Reading the interface of a minibinder for a nucleotidyl transferase domain

A methionine in a target loop marks this binding site, which also takes in charged loop residues and a helical patch of leucine, proline and alanine. The target is a polymerase nucleotidyl transferase domain-containing protein from Candidatus Woesearchaeota, and the binder is a three-helix minibinder of 65 residues.

Target sequence: MILNKYALLLEQFLEDYERRVHGRELTSTIPLSQKAIALSLRELEDLHVLVSEPKGTIKQYMLNRHNTSVPDLLAIAEMGRKLRFLDEHLFARPLSATSGMCVLHGSYAKAEQTRQSDLDILIIGSREKMPEHIMGIPLHPISLSEPEYVRMLQKKDRFAAGILINHIILSGAERYTRLAWRHWYGFD

Starting binder: MTLDELIARMAAHYRYLRERAREARRDGDDDDDIRSWARWERIALVMARELLFDPDARRRYERRL

The two are predicted to dock like this:
Amino acid sequence: MILNKYALLLEQFLEDYERRVHGRELTSTIPLSQKAIALSLRELEDLHVLVSEPKGTIKQYMLNRHNTSVPDLLAIAEMGRKLRFLDEHLFARPLSATSGMCVLHGSYAKAEQTRQSDLDILIIGSREKMPEHIMGIPLHPISLSEPEYVRMLQKKDRFAAGILINHIILSGAERYTRLAWRHWYGFD
Amino acid sequence: MTLDELIARMAAHYRYLRERAREARRDGDDDDDIRSWARWERIALVMARELLFDPDARRRYERRL
């Protein structure tokens, strides 16, 4: 694994920036001991990447919405998730070169794909022509401008909201994370 | 899937994109579309060449098969 333990912890927030986590619940999803998870969460808090609040006898951790470096750290976590996806789905690797933001959604993003599943992608901020298939897997692109996507999020459009909460960013993670940060927290 | 099957699929994908790029030029498509199809063809060619001629790339793909 080329990613460090902190990126793995930040992945837990990628689909809900307002998520609250405690270390014990993460032991089933992160390949680290409970002690290592607890220490790493504390270290992220000491670095002001996370903040915490007590809930009974445990600490709940959240993203520090006032730390302007956090969106970049989330983009790194998105890229880590992308690399793992591409390791498991070699046929999708050409999509990492898509212009603009290429956002995988649907069954492949949920790891629920079958042999008949299409690659469902949202392309934001590019009008580039897309192939009908990638190495024999049908491609279903939808193209939106960045303002169109932002407006759909503002109107709580079901499709745009679904992308926000379940996705793999195949290209453009830095820009996408800035859009998501603005959406969740109202910052620019 | 075997490495030979992966190579065959990659080659077929390259040929598909090569033909689409030729069609775009032949049909007088918009310049942006012509550039886009040419770009996709180049990406597929690079991947195919890596798989055929770079042993390190071949090992990486084999680990994932």

Below, residues numbered up to 65 belong to the binder, and all higher numbers belong to the target. Every structure and every effect on binding is computed, not measured. Each step is made from and compared with the current lead, initially the starting binder.

1. What follows from alanine in place of Met10, a first-helix residue resting against the target's Met135? The replacement is expected to enhance affinity, and it joins the current lead. Ala10 only grazes Met135, but Met47 now reaches that residue, while Trp40 leaves Pro94. The smaller side chain may let Met135 settle between the binder's helices.

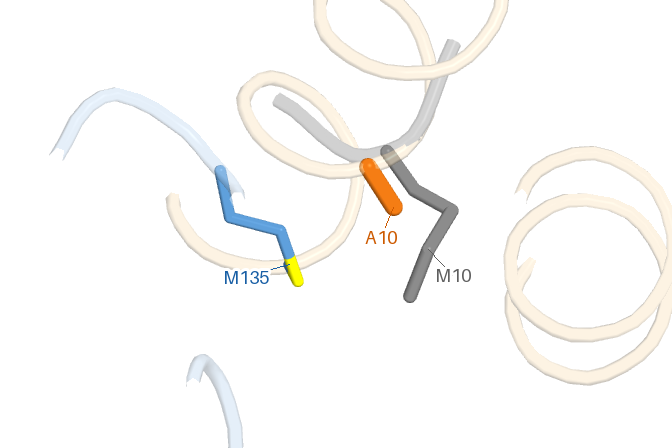
Alanine in place of Met10 near Met135, with the old side chain gray, the new one orange and the target blue. Each close-up shows one of several predicted models, with close polar atoms joined by dashes; only those that persist from model to model count as bonds in the text.

2. Tyr61, on the third helix, lies against Leu90 and Arg93. How does glutamine fare in its place? Predicted affinity is about the same, so the current lead stays. Gln61 just brushes Leu90, which also loses contact with Arg64 and Leu65, suggesting that this packing contributes little.

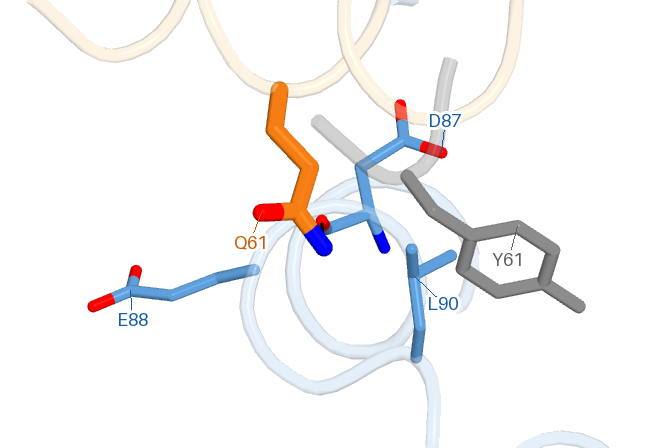
Glutamine in place of Tyr61 near Asp87, Glu88 and Leu90, with the old binder overlaid on the new pose.

3. Ser36, on the second helix, hydrogen-bonds to Glu128 and the Lys129 backbone. What does arginine do in its place? It is expected to reduce affinity greatly. Arg36 touches Glu128 but makes neither bond, although Trp40 gains one to Glu128. A small polar group probably fits here better than a long one, even one of complementary charge.

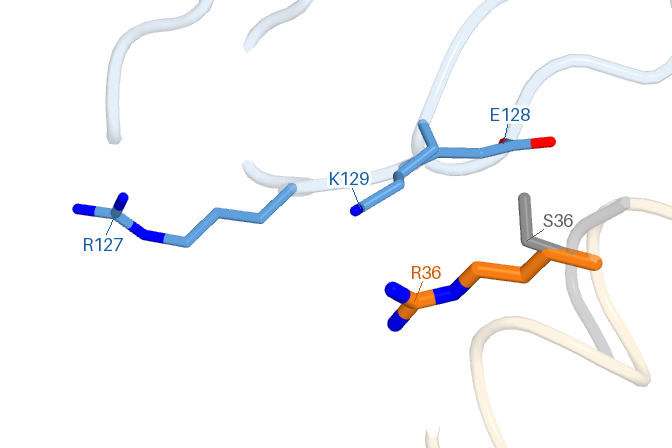
Arginine in place of Ser36, beside Arg127, Glu128 and Lys129.

4. What comes of combining phenylalanine in place of Met47, leucine in place of Glu50 and glutamine in place of Tyr61? On the second helix, Met47 touches Pro94 and Met135 and Glu50 has no lasting contact, while Tyr61 meets Leu90 and Arg93. The combination is expected to enhance affinity, and all three enter the current lead. Phe47 keeps methionine's partners and adds Leu90 and Arg93, Leu50 stays clear of the target, and Gln61 skims Leu90. Elsewhere, Arg60 gains a salt bridge to Asp87. The ring bridging helix and loop is a plausible cause, but no variant isolates it.

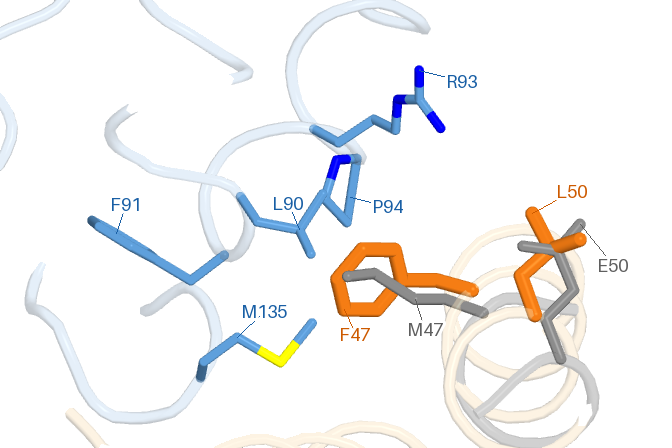
Phenylalanine in place of Met47 and leucine in place of Glu50, with Leu90, Arg93, Pro94 and Met135.

5. Arg64, near the binder's end, touches Asp87 and Glu88 and hydrogen-bonds to the Asp87 backbone. What happens with serine in its place? Expected affinity hardly moves, and the current lead stands. Ser64 has no persistent partner, so the arginine's contacts seem dispensable.

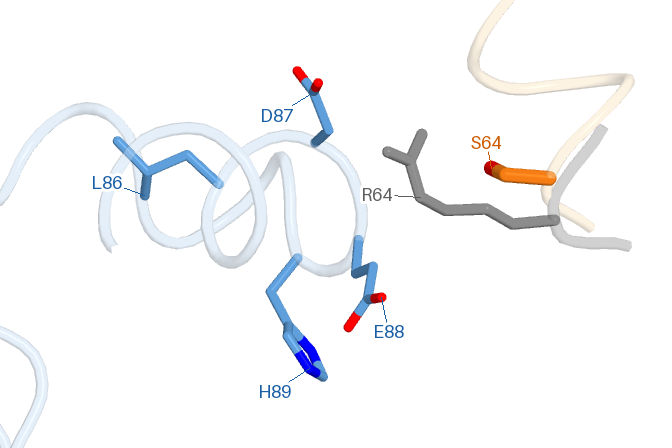
Serine in place of Arg64, near Asp87 and Glu88.

6. His13, on the first helix, lies across His133, Ile134 and Met135. How does aspartate do in its place? This step is expected to reduce affinity. Asp13 retains Ile134 and Met135 and bonds to the Met135 backbone, but loses His133. A short, charged group probably covers this partly nonpolar stretch less well than a ring.

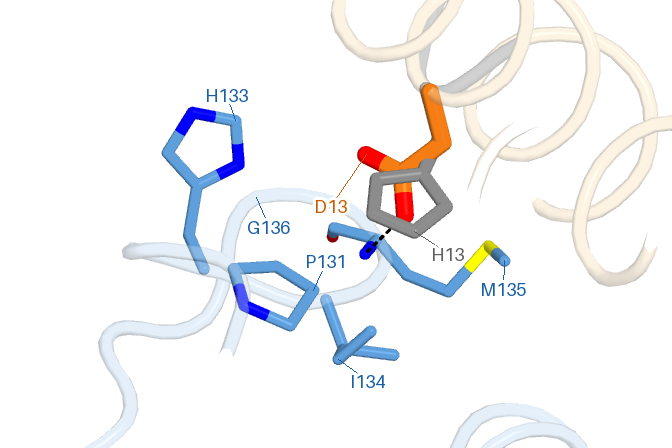
Aspartate in place of His13, beside His133, Ile134 and Met135.

7. What if aspartate in place of His13 comes with leucine in place of Arg20 and phenylalanine in place of Arg39? His13 covers His133 through Met135, Arg20 forms a salt bridge with Glu132, and Arg39 engages Ala97, Ser99 and Glu128. Together they are expected to reduce affinity sharply. The binder cannot be placed reliably, so its new contacts are unknown. Removing two salt bridges while adding negative charge near an acidic loop may be responsible.

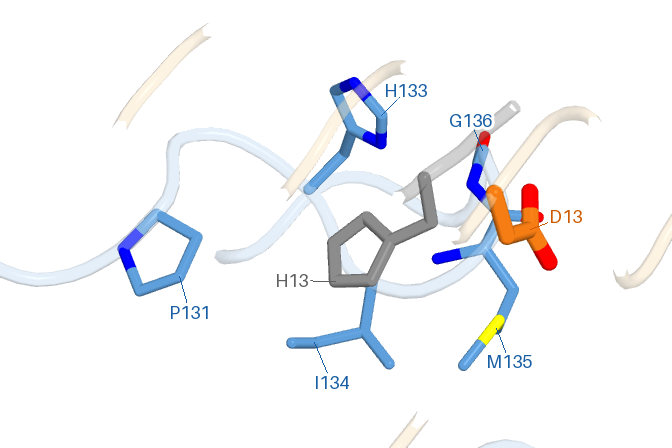
Aspartate in place of His13 near His133, Ile134 and Met135, with the variant overlaid on the earlier pose.

8. Arg39, on the second helix, pairs with Glu128 and hydrogen-bonds to Ser99 and the Ala97 backbone. What does phenylalanine in its place do alone? The replacement is expected to reduce affinity. Phe39 only leans on Ala97, and Ser36 also loses Glu128. The likely cost is a polar network that a hydrocarbon ring cannot sustain.

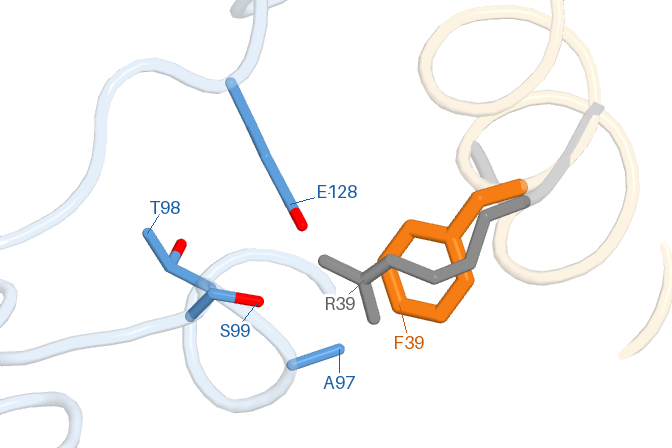
Phenylalanine in place of Arg39, with Ala97, Ser99 and Glu128.

9. How does the binder respond to aspartate in place of His13, leucine in place of Arg20 and glutamate in place of Ile43? The first two meet the loop from Glu132 to Met135, and Ile43, on the second helix, sits on Pro94 and Ala97. Reduced affinity is expected. Asp13 holds only Met135, Leu20 trades the salt bridge for a faint touch on Pro131, and Glu43 keeps only Pro94. Asp13 is unfavorable by itself, so the others' shares are unclear.

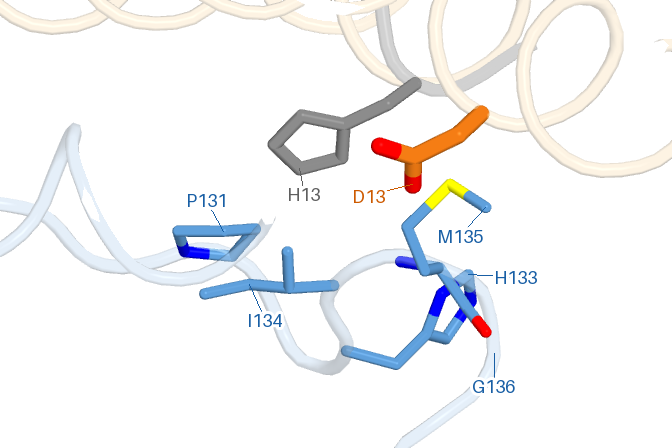
Aspartate in place of His13, with Pro131 and His133 through Gly136.

10. What about lysine in place of His13, the ring that spans His133, Ile134 and Met135? A large reduction in affinity is expected. Lys13 bonds to the His133 backbone and touches Met135, but Tyr16 loses its bond to the Glu132 backbone and its His133 contact, and Leu17 leaves Pro131. With both charges faring poorly, histidine's shape is probably what counts.

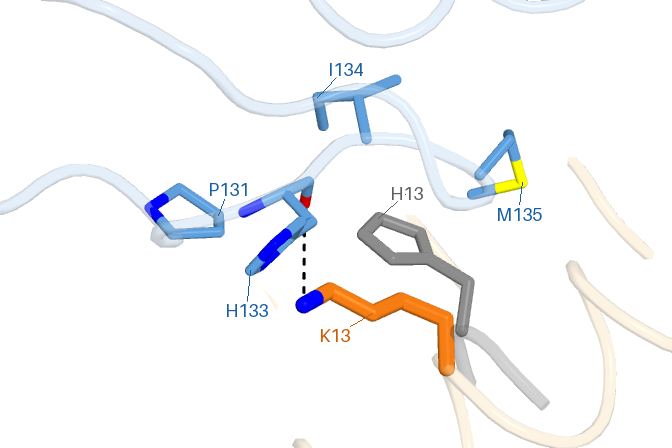
Lysine in place of His13, beside Pro131, His133, Ile134 and Met135.

11. What results from methionine in place of Arg9, lysine in place of Tyr16 and tyrosine in place of Phe47? On the first helix, Arg9 bonds to the Met135 backbone, and Tyr16 bonds to Glu132 and touches His133. Phe47 contacts Leu90, Arg93, Pro94 and Met135. The set is expected to reduce affinity severely. Met9 touches Met135 without the bond, Lys16 disengages, and Arg20 loses its salt bridge. Tyr47 exchanges packing against Leu90 for a bond to its backbone. A loosened hold on Glu132 may contribute, though no replacement is isolated.

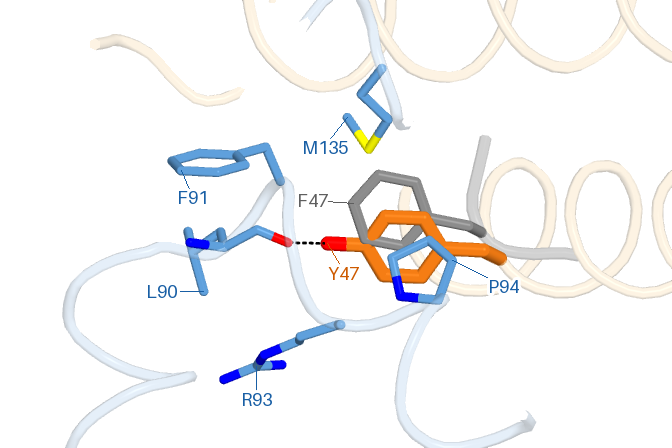
Tyrosine in place of Phe47, among Leu90, Arg93, Pro94 and Met135.

12. How do phenylalanine in place of Tyr16, glycine in place of Asp32 and tyrosine in place of Phe47 fare together? Tyr16 holds Glu132 and His133, Asp32 on the second helix has no regular partner, and Phe47 links the helical patch to Met135. They are expected to reduce affinity greatly. Phe16 scarcely reaches Glu132, Gly32 stays off the target, and Tyr47 loses Leu90. Losing a bonding hydroxyl, adding one to a nonpolar patch and loosening a helix with glycine could each matter.

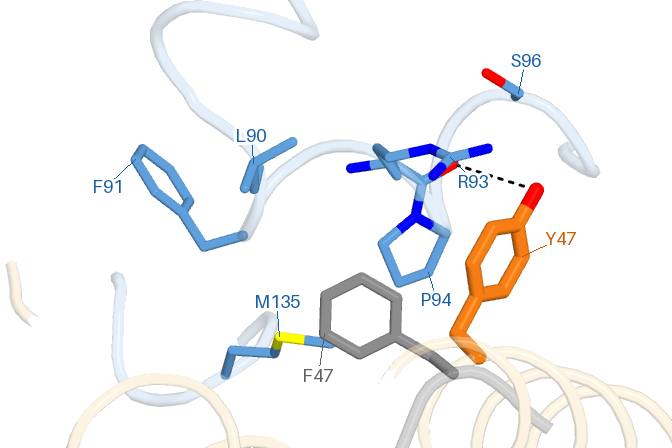
Tyrosine in place of Phe47, with Leu90, Arg93, Pro94, Ser96 and Met135.

13. What is the effect of leucine in place of Arg9, tyrosine in place of Trp40 and tyrosine in place of Arg64? Arg9 holds Met135, and Arg64 meets Asp87 and Glu88. Trp40, on the second helix, contacts Thr98, Met130 and Pro131 and bonds to the Lys129 backbone. Affinity is expected to be much reduced, and no dependable arrangement emerges to explain why. Since position 64 tolerates serine, suspicion falls more on the other two.

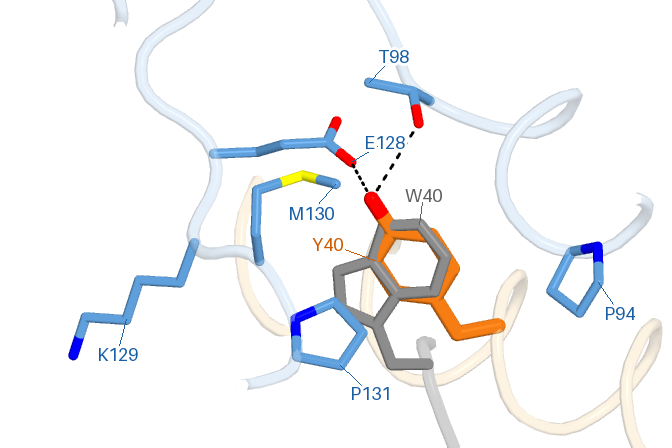
Tyrosine in place of Trp40, near Thr98, Lys129, Met130 and Pro131.

14. What happens with alanine in place of Ile43, tyrosine in place of Phe47 and leucine in place of Arg64? Ile43 and Phe47 cover the patch around Pro94, and Arg64 lies by Asp87 and Glu88. This step is expected to reduce affinity steeply. The binder's position is too uncertain to assign contacts, but a smaller, more polar surface may match that patch poorly.

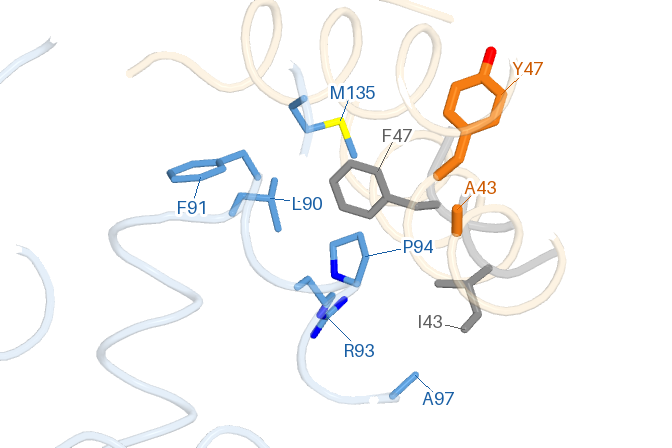
Tyrosine in place of Phe47 and alanine in place of Ile43, overlaid on the earlier pose near Leu90, Pro94, Ala97 and Met135.

15. How does leucine fare in place of Arg39, the partner of Ala97, Ser99 and Glu128? It is expected to reduce affinity. Leu39 makes only glancing contact with Glu128, Ser36 lets go of that residue, and Trp40 leaves Thr98. As with phenylalanine, the missing charge and hydrogen bonds are the probable cause.

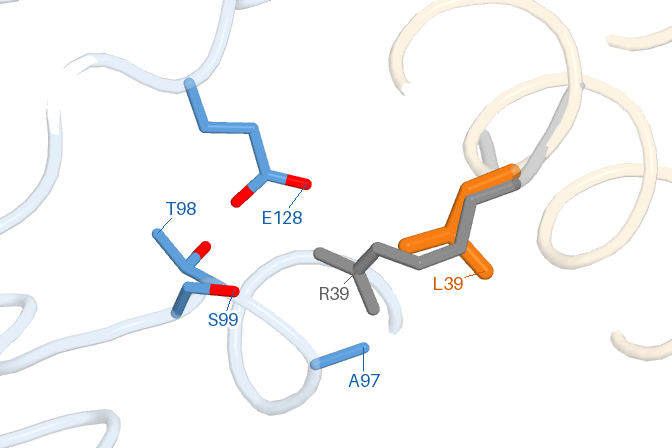
Leucine in place of Arg39, with Ala97, Thr98, Ser99 and Glu128.

16. Ala57, on the third helix, lightly touches Leu90. What does threonine do in its place? Essentially no change in affinity is expected, and the current lead is kept. Thr57 and Gln61 both settle against Leu90, again suggesting that third-helix packing here counts for little.

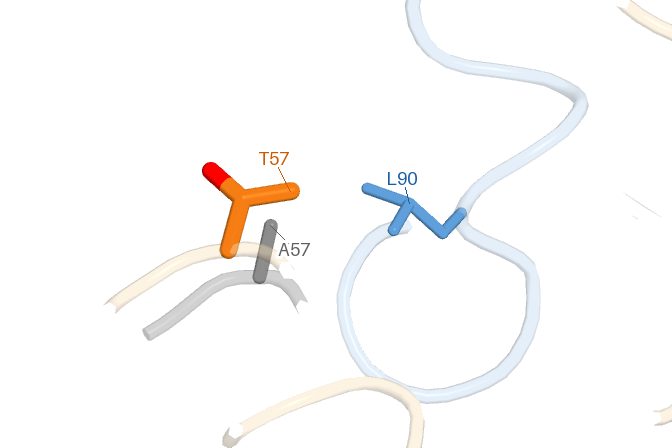
Threonine in place of Ala57, beside Leu90.

17. What follows from glutamate in place of Arg35, glutamate in place of Ile43 and asparagine in place of Asp54? Ile43 rests on Pro94 and Ala97, while Arg35 in the second helix and Asp54 in a loop lack stable target contacts. The trio is expected to reduce affinity. Glu43 keeps only Ala97, and the other two remain unengaged. Charge on a nonpolar patch is a reasonable explanation, though Glu43 is never tested alone.

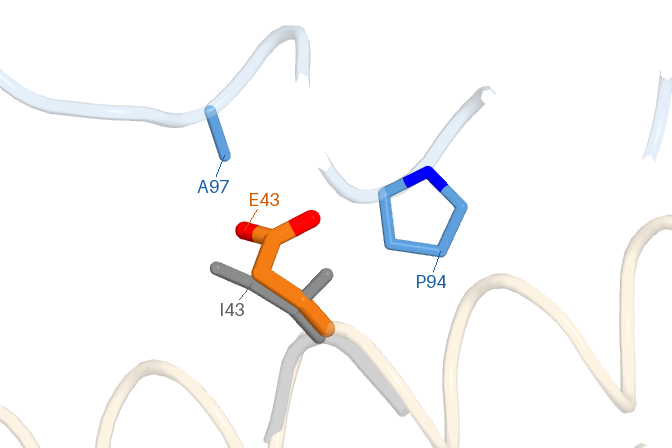
Glutamate in place of Ile43, beside Pro94 and Ala97.

The best design overall comes from step 4. It carries Ala10, Phe47, Leu50 and Gln61, has a confidently modelled interface, and is expected to bind more tightly than the start.

Final binder: MTLDELIARAAAHYRYLRERAREARRDGDDDDDIRSWARWERIALVFARLLLFDPDARRRQERRL

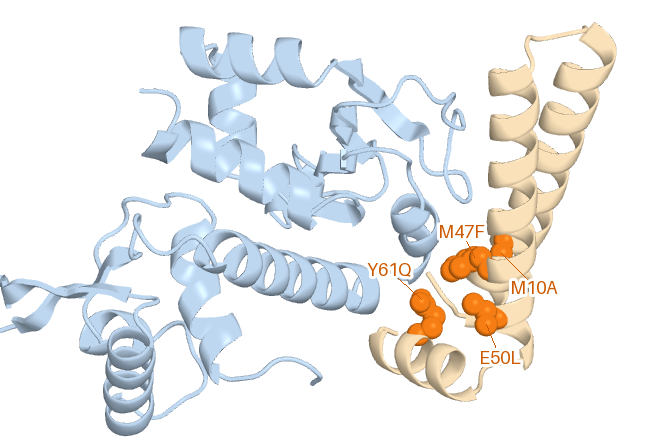
The final complex, with the target pale blue, the binder pale orange and side chains that differ from the start as orange spheres.

The predictions favor a binder whose first two helices carry the interface. Around the target's Met135, they prefer a small residue at binder position 10 and histidine at 13. Over Pro94 they favor nonpolar Ile43 and Phe47, judging from combined replacements. Beside Glu128 they favor a small hydrogen-bonding residue at 36 and arginine at 39. Arg9, Tyr16, Arg20 and Trp40 bond to the target loop and appear worth keeping, though none is changed alone. Third-helix positions 57, 61 and 64 are more tolerant. The predictions argue against aspartate or lysine at 13, arginine at 36 and nonpolar residues at 39, and, less certainly, against glutamate or alanine at 43 and tyrosine at 47.